# Reading a nanobody interface on an ArsR family regulator

The starting design is a nanobody modelled against an ArsR family transcriptional regulator from Limisphaerales, possibly just one domain of it.

Target sequence: MHLEPHLLSCLDRLHPHLAREEVLTLEVNAWLSRPVTLTEVRRLLHRFEQQGWVVGVRAQAGHTLWKITSAGRAVLAEWELGL

Starting nanobody: QVQLQESGGGLVQAGGSLRLSCAASGRTDSILTMGWYRQAPGKERELVATISFLGRTRYADSVRGRFTIARDNAKNTVYLQMNSLNPEDTAVYYCNAGVLNEDTFKPDKYWGQGTQVTVSS

Numbering runs sequentially along each chain, without an antibody scheme. The nanobody sits across both ends of the target. CDR1 reaches from the target's His2 and Pro5 to its Trp79–Leu81 stretch, CDR2 gathers around Glu80, and CDR3 spans Glu4, Arg47, Trp53, Trp79 and the tail ending at Leu83.

Every structure and every effect on binding here is a computational prediction, not a measurement. Each candidate makes swaps in the running best and replaces it only if predicted to bind better. Swapped residues always belong to the binder, and the residues they touch belong to the target.

## Around the target's Pro5, Trp79 and Glu80

The first candidate has phenylalanine in place of Leu32, which rests on Pro5 and Trp79, and lysine in place of Leu54, which grazes His6, Ser9 and Glu80. Once these are in the sequence, predicted affinity is far lower. The model cannot place the binder reliably. A ring may crowd position 32, though either swap could be responsible.

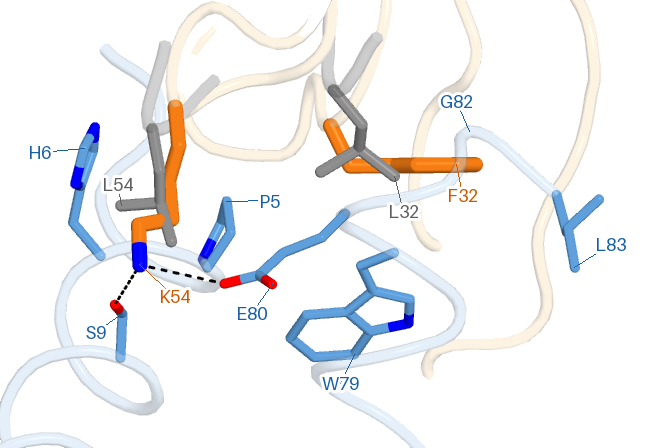
Phe32 and Lys54 near the target's Pro5, Trp79 and Glu80, with old side chains gray, new ones orange and target residues blue. Each close-up shows one of several predicted models, with close polar atoms joined by dashes; the text follows the consensus of the predictions, so the two can differ.

Next come serine in place of Phe53, which lies against Pro5 and Glu80, and phenylalanine in place of Leu100, which meets Glu4 and Trp79. After these swaps, the binder is expected to bind much more loosely. No dependable pose emerges; losing the broad hydrophobic face at 53 is one plausible cause.

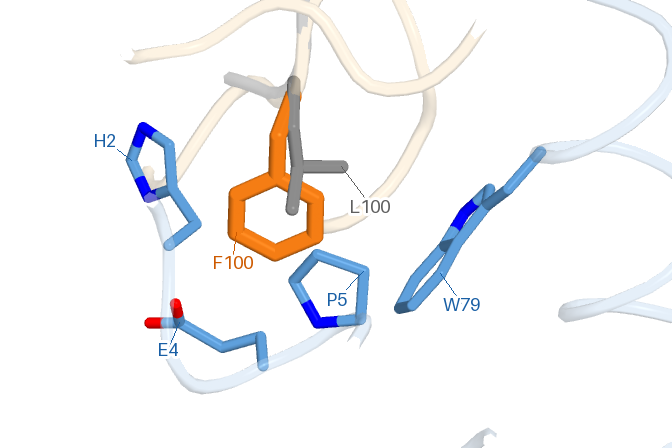
Phenylalanine in place of Leu100, beside the target's Glu4 and Trp79.

Another candidate puts glutamate in place of Ser52, a hydrogen-bond partner of Glu80, and methionine in place of Leu100, the neighbor of Glu4 and Trp79. Incorporating both is predicted to reduce affinity. Glu52 brings a negative charge close to Glu80, and the binder's Arg56 stops resting against that residue, suggesting repulsion. Met100 keeps Trp79 but loses Glu4.

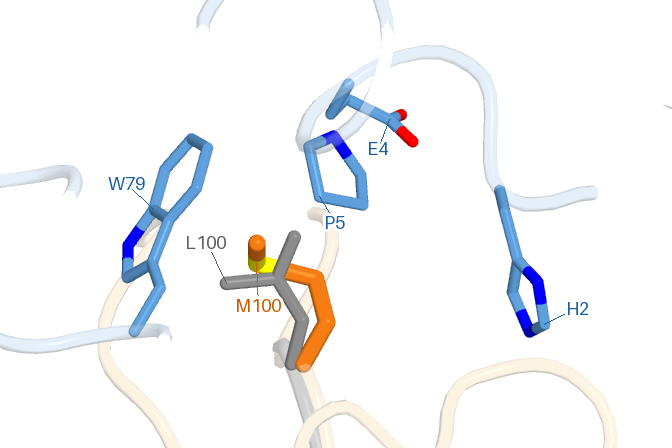
Methionine in place of Leu100, near the target's Glu4, Pro5 and Trp79.

Within CDR1, tyrosine goes in place of Ser30, which brushes His2, and aspartate in place of Leu32, on Pro5 and Trp79. Here the forecast is that binding worsens sharply. The pose is uncertain, but burying a carboxylate against two nonpolar rings would probably be costly.

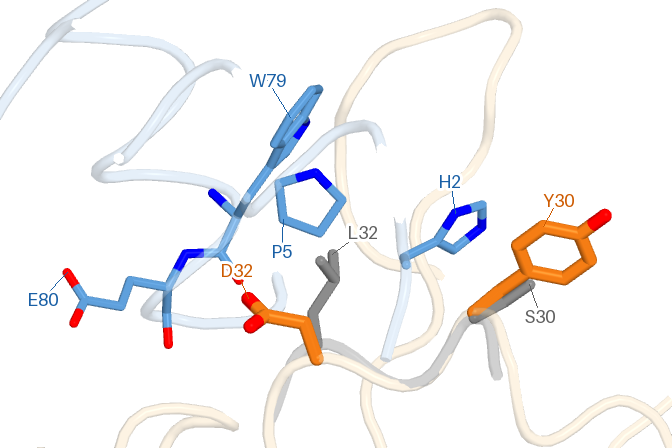
Asp32 and Tyr30 laid onto the earlier pose, near the target's His2, Pro5 and Trp79.

The binder's Thr33 hydrogen-bonds to the Glu80 backbone and touches Leu81. This candidate has aspartate in its place, and arginine in place of Leu100, beside Glu4 and Trp79. Once both are present, computed affinity is far lower, with no trustworthy pose. Either new charge may be hard to accommodate among nonpolar neighbors.

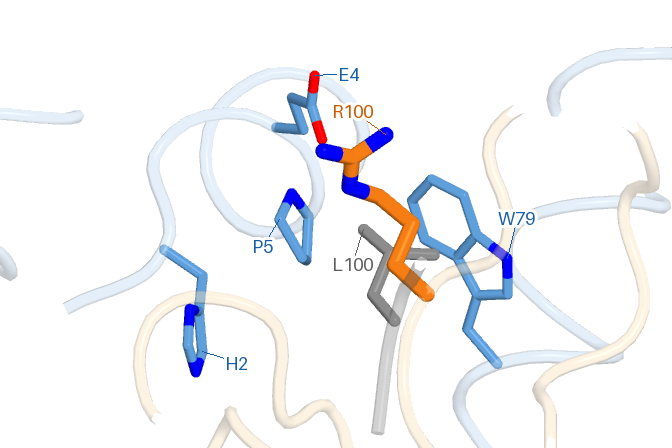
Arginine in place of Leu100, beside the target's Glu4 and Trp79.

Serine in place of Asp29, whose backbone bonds to that of His2, comes with arginine in place of Phe53, on Pro5 and Glu80. After this pair, the binder is predicted to bind far more loosely, and its placement is unresolved. Arginine could pair with Glu80 but may be a poor cover for Pro5.

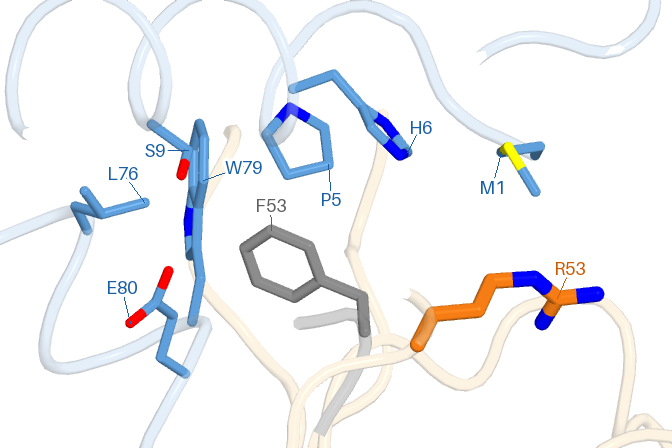
Arginine in place of Phe53, near the target's Pro5, Trp79 and Glu80.

Now asparagine goes in place of Asp29, at His2, and glutamine in place of Thr33, at Glu80 and Leu81. Incorporating them leaves predicted affinity about the same, so the running best stands. Asn29 keeps the backbone bond, which needs no particular side chain, and leans on His2. Gln33 moves to Gly82, while the binder's Phe105 trades Trp79 for Leu44. Gains and losses may cancel.

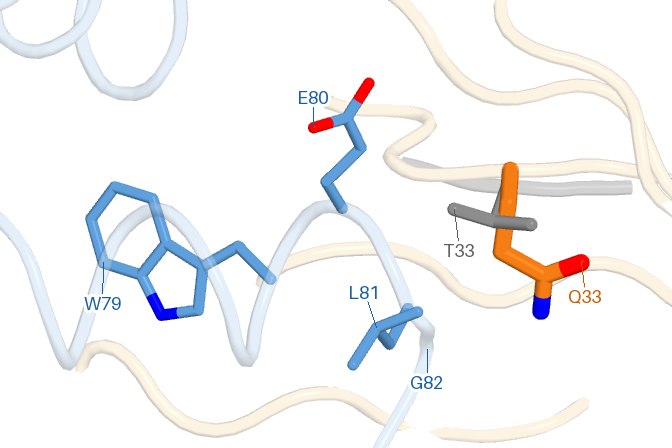
Glutamine in place of Thr33, along the target's Trp79–Gly82 stretch.

## From the target's Arg47 and Trp53 to its tail

The binder's Phe105 nestles among Arg47, Phe48, Gln51, Trp53 and Trp79. The next candidate has valine in its place, plus phenylalanine in place of Leu100, on Glu4 and Trp79. In the model, binding worsens. Phe100 keeps those partners and adds His2. Val105 retains a backbone bond to Trp79 but leaves the pocket for Val75, and the binder's Glu102 loses its bond to Arg47. Valine may be too short for this pocket.

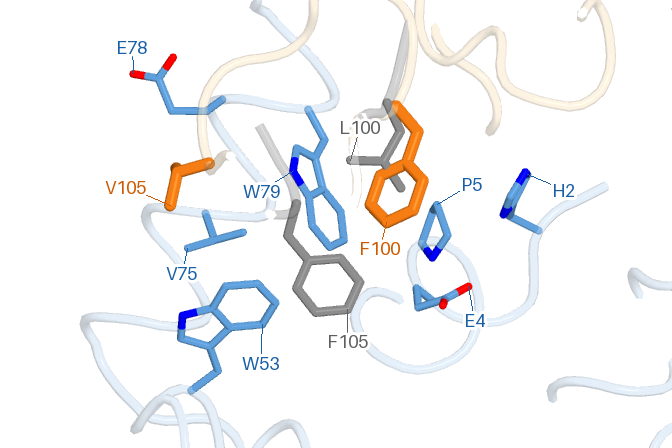
Val105 and Phe100 near the target's Trp53, Val75 and Trp79, with the old binder laid onto the new pose.

Phenylalanine in place of Leu100, by Glu4 and Trp79, is now paired with phenylalanine in place of Leu54, at the fringe of His6, Ser9 and Glu80. Once both rings are in, expected affinity is far lower. No pose is convincing, so crowding is only a guess.

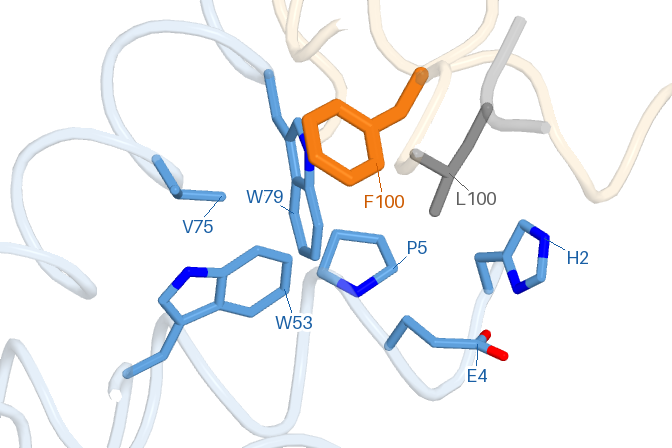
Phe100 laid onto the earlier pose, near the target's Glu4 and Trp79.

Leucine in place of Phe53, on Pro5 and Glu80, joins tryptophan in place of Gly98, which skims Gly82. After these swaps, modelled binding is much looser and the docking unreliable. Tryptophan may not fit where glycine sat, and leucine may not replace a flat ring.

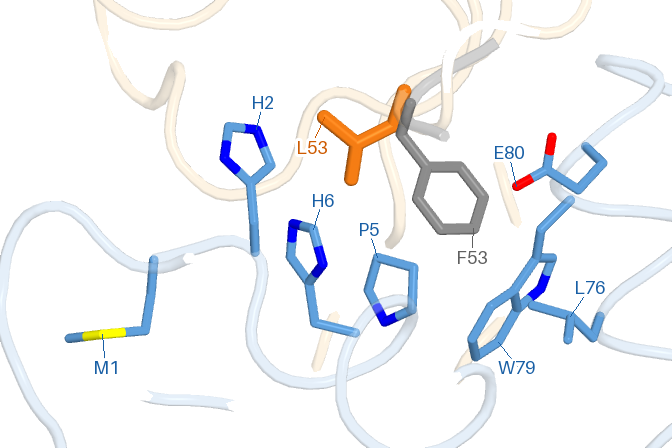
Leucine in place of Phe53, near the target's Pro5, Trp79 and Glu80.

Aspartate in place of Thr33, at Glu80 and Leu81, returns with serine in place of Pro107, which rests on Gly82 and Leu83. Incorporating them is expected to reduce affinity. The binder adopts a different pose in which neither new residue keeps a steady contact, suggesting that one or both originals help hold the target's tail.

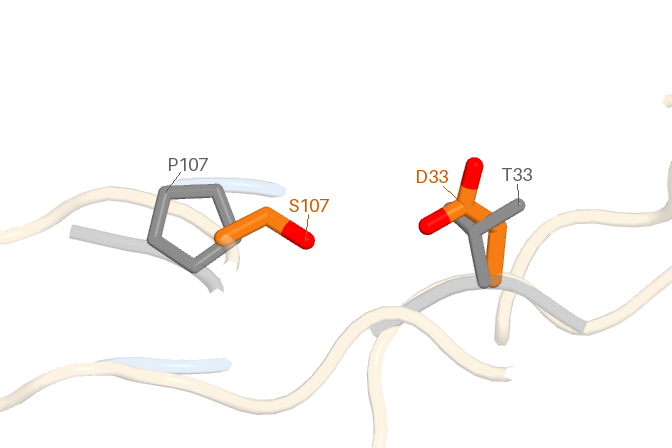
Asp33 and Ser107, with the old binder laid onto the new pose and no target residue close enough to draw.

The following candidate has asparagine in place of Ser52, which bonds to Glu80, and leucine in place of Phe105, in the pocket around Phe48 and Trp53. This time the prediction is that binding improves, and both swaps enter the running best. Asn52 bonds to the Glu80 backbone, while Leu105 holds Arg47, Phe48 and Trp53. The binder's Leu54 gains Trp31 and its Asp103 makes a backbone bond to Arg47, though Thr33 loses its bond to Glu80. Leucine plausibly fills the pocket where valine cannot, but neither swap can claim sole credit.

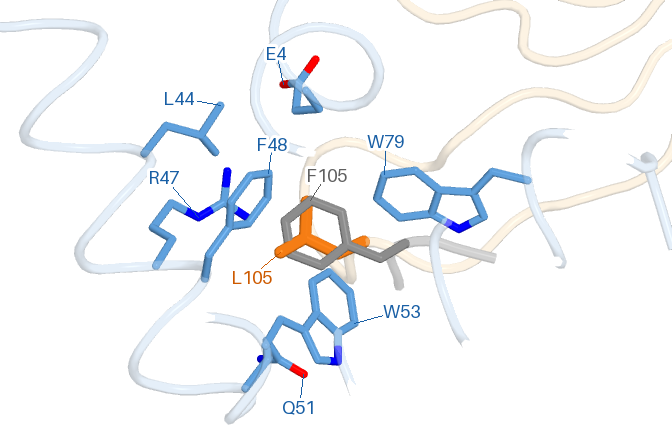
Leucine in place of Phe105, among the target's Arg47, Phe48 and Trp53.

## Along the target's His2 and Glu80–Gly82

Serine goes in place of Thr28, which just reaches His2, and phenylalanine in place of Asn52, bonded to the Glu80 backbone. Once these are in, predicted affinity is far lower. Ser28 has no lasting contact. Phe52 touches Leu76, Trp79 and Glu80 but cannot make asparagine's hydrogen bond, and the binder's Phe53 and Leu54 both lose Glu80. The ring seems to displace its neighbors.

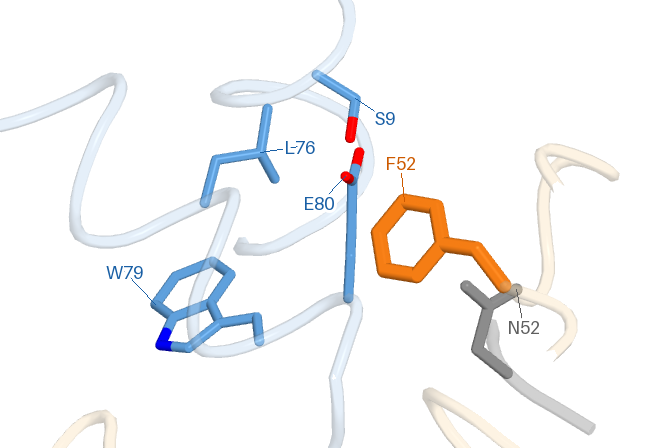
Phenylalanine in place of Asn52, against the target's Leu76, Trp79 and Glu80.

Next is phenylalanine in place of both Thr33, now against Gly82, and Leu100, on Glu4 and Trp79. After these swaps, the binder is predicted to bind much more loosely. The model settles on no pose; the added bulk may keep the loops from seating.

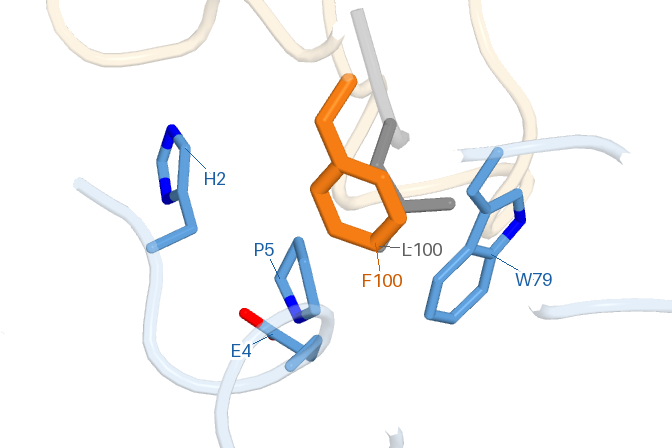
Phenylalanine in place of Leu100, near the target's His2, Glu4 and Trp79.

In the running best, Ser30 hydrogen-bonds to Glu4 and Lys109 to the Gly82 backbone. This candidate has glycine in place of Ser30 and asparagine in place of Lys109. Incorporating them boosts predicted affinity, and both are carried forward. Gly30 only grazes His2, while Asn109 keeps the Gly82 bond. The binder's Thr33 regains Leu81, Pro107 meets Trp79, and Leu105 bonds to Trp79 through the backbone while losing Phe48. Smaller residues may let the loops settle more closely.

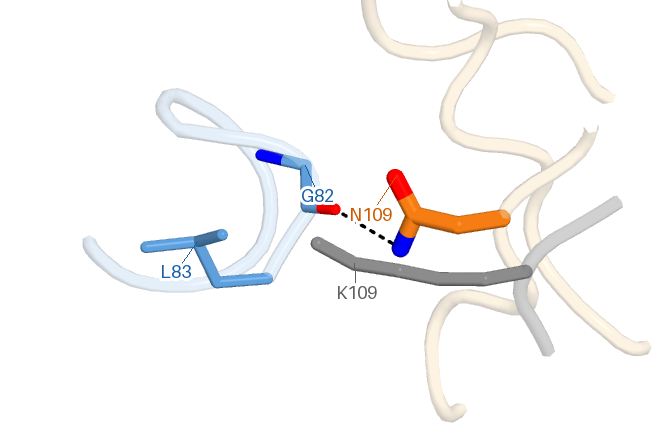
Asparagine in place of Lys109, beside the target's Gly82 and Leu83.

Glutamine in place of Gly30, at the edge of His2, accompanies tyrosine in place of Leu54, on Trp31 and Glu80. The computed result is that binding worsens greatly. Gln30 touches His2 and Tyr54 reaches Ser9, Arg13 and Trp31, but the binder's Thr33 loses Leu81 and Asp103 loses its Arg47 bond. The new contacts may come at the price of shifting the binder.

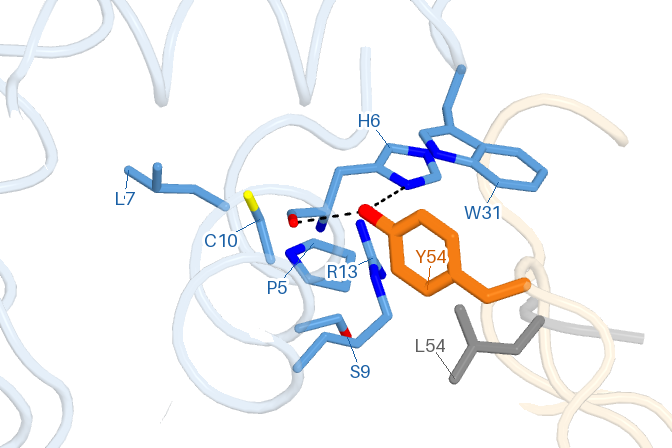
Tyrosine in place of Leu54, near the target's Ser9, Arg13 and Trp31.

Tyrosine in place of Asp29, now in faint contact with Met1 and His2, comes with threonine in place of Asp103, whose backbone bonds to Arg47. Once both are in, expected affinity is lower. Tyr29 rests on Met1 and Thr103 keeps the bond, so the contacts do not explain the decline.

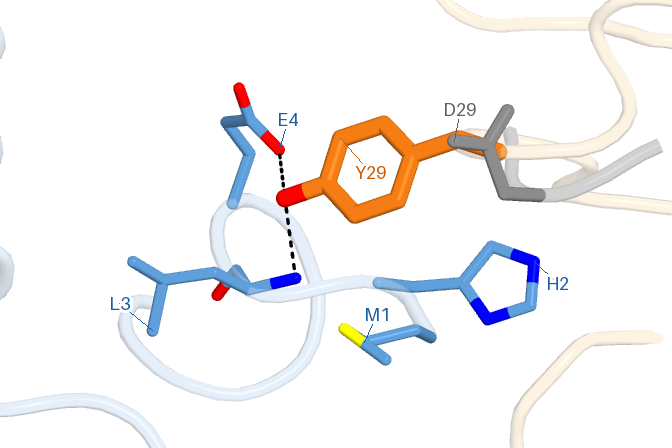
Tyrosine in place of Asp29, beside the target's Met1 and His2.

Leucine goes in place of Thr57, which has no steady target contact, and glycine in place of Glu102, another backbone partner of Arg47. After these swaps, the binder is predicted to bind tighter, and both join the running best. Leu57 stays off the interface and Gly102 keeps the bond. The binder's Leu105 gains Glu4 and Phe48 but gives up its Trp79 bond, while Leu32 picks up Gly82 and Pro107 loses it. Glu102 began close to the target's Glu4, so removing it may ease repulsion, though Leu57 could also contribute.

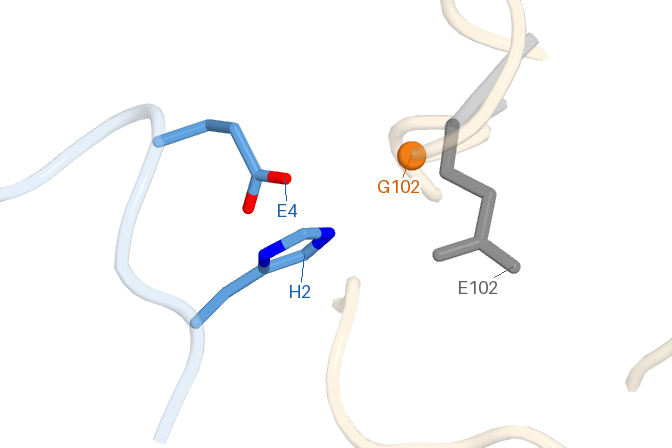
Glycine in place of Glu102, near the target's His2 and Glu4.

## The whole interface

The best design overall carries Gly30, Asn52, Leu57, Gly102, Leu105 and Asn109. It is predicted to bind far better than the start, with a confidently modelled interface.

Final nanobody: QVQLQESGGGLVQAGGSLRLSCAASGRTDGILTMGWYRQAPGKERELVATINFLGRLRYADSVRGRFTIARDNAKNTVYLQMNSLNPEDTAVYYCNAGVLNGDTLKPDNYWGQGTQVTVSS

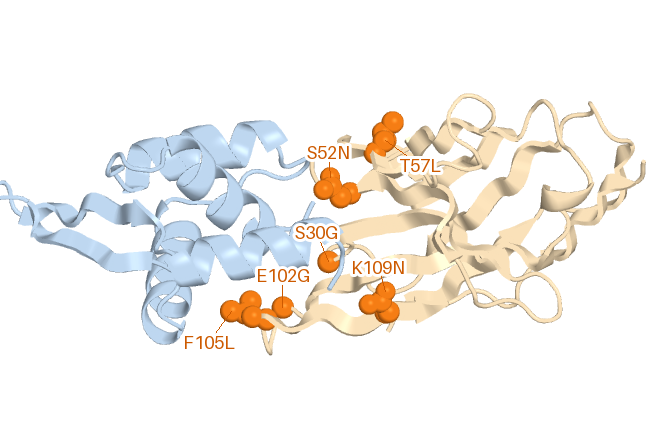
The final complex, with the target pale blue, the binder pale orange and side chains that differ from the start as orange spheres.

Because swaps came in pairs, preferences at single positions remain inferences. The predictions favor hydrophobic cover for the target's Pro5 and Trp79, supplied by the binder's Leu32, Phe53 and Leu100. They also favor leucine at 54, against the target's Trp31, and at 105, against its Arg47, Phe48 and Trp53.

Around the target's Glu80, they favor a small, neutral hydrogen-bond donor at binder position 52 and a salt bridge from Arg56. The binder's Thr33, Arg58, Pro107 and Asn109 hold the target's tail. Backbone bonds reach the target's His2 from positions 29 and 100, and its Arg47 from 102 and 103, with glycine favored at 30 and 102.

The predictions argue against acidic side chains near the target's Glu4 and Glu80, charges in the hydrophobic patch, a side chain as short as valine at 105, and extra aromatic bulk where a smaller residue already fits.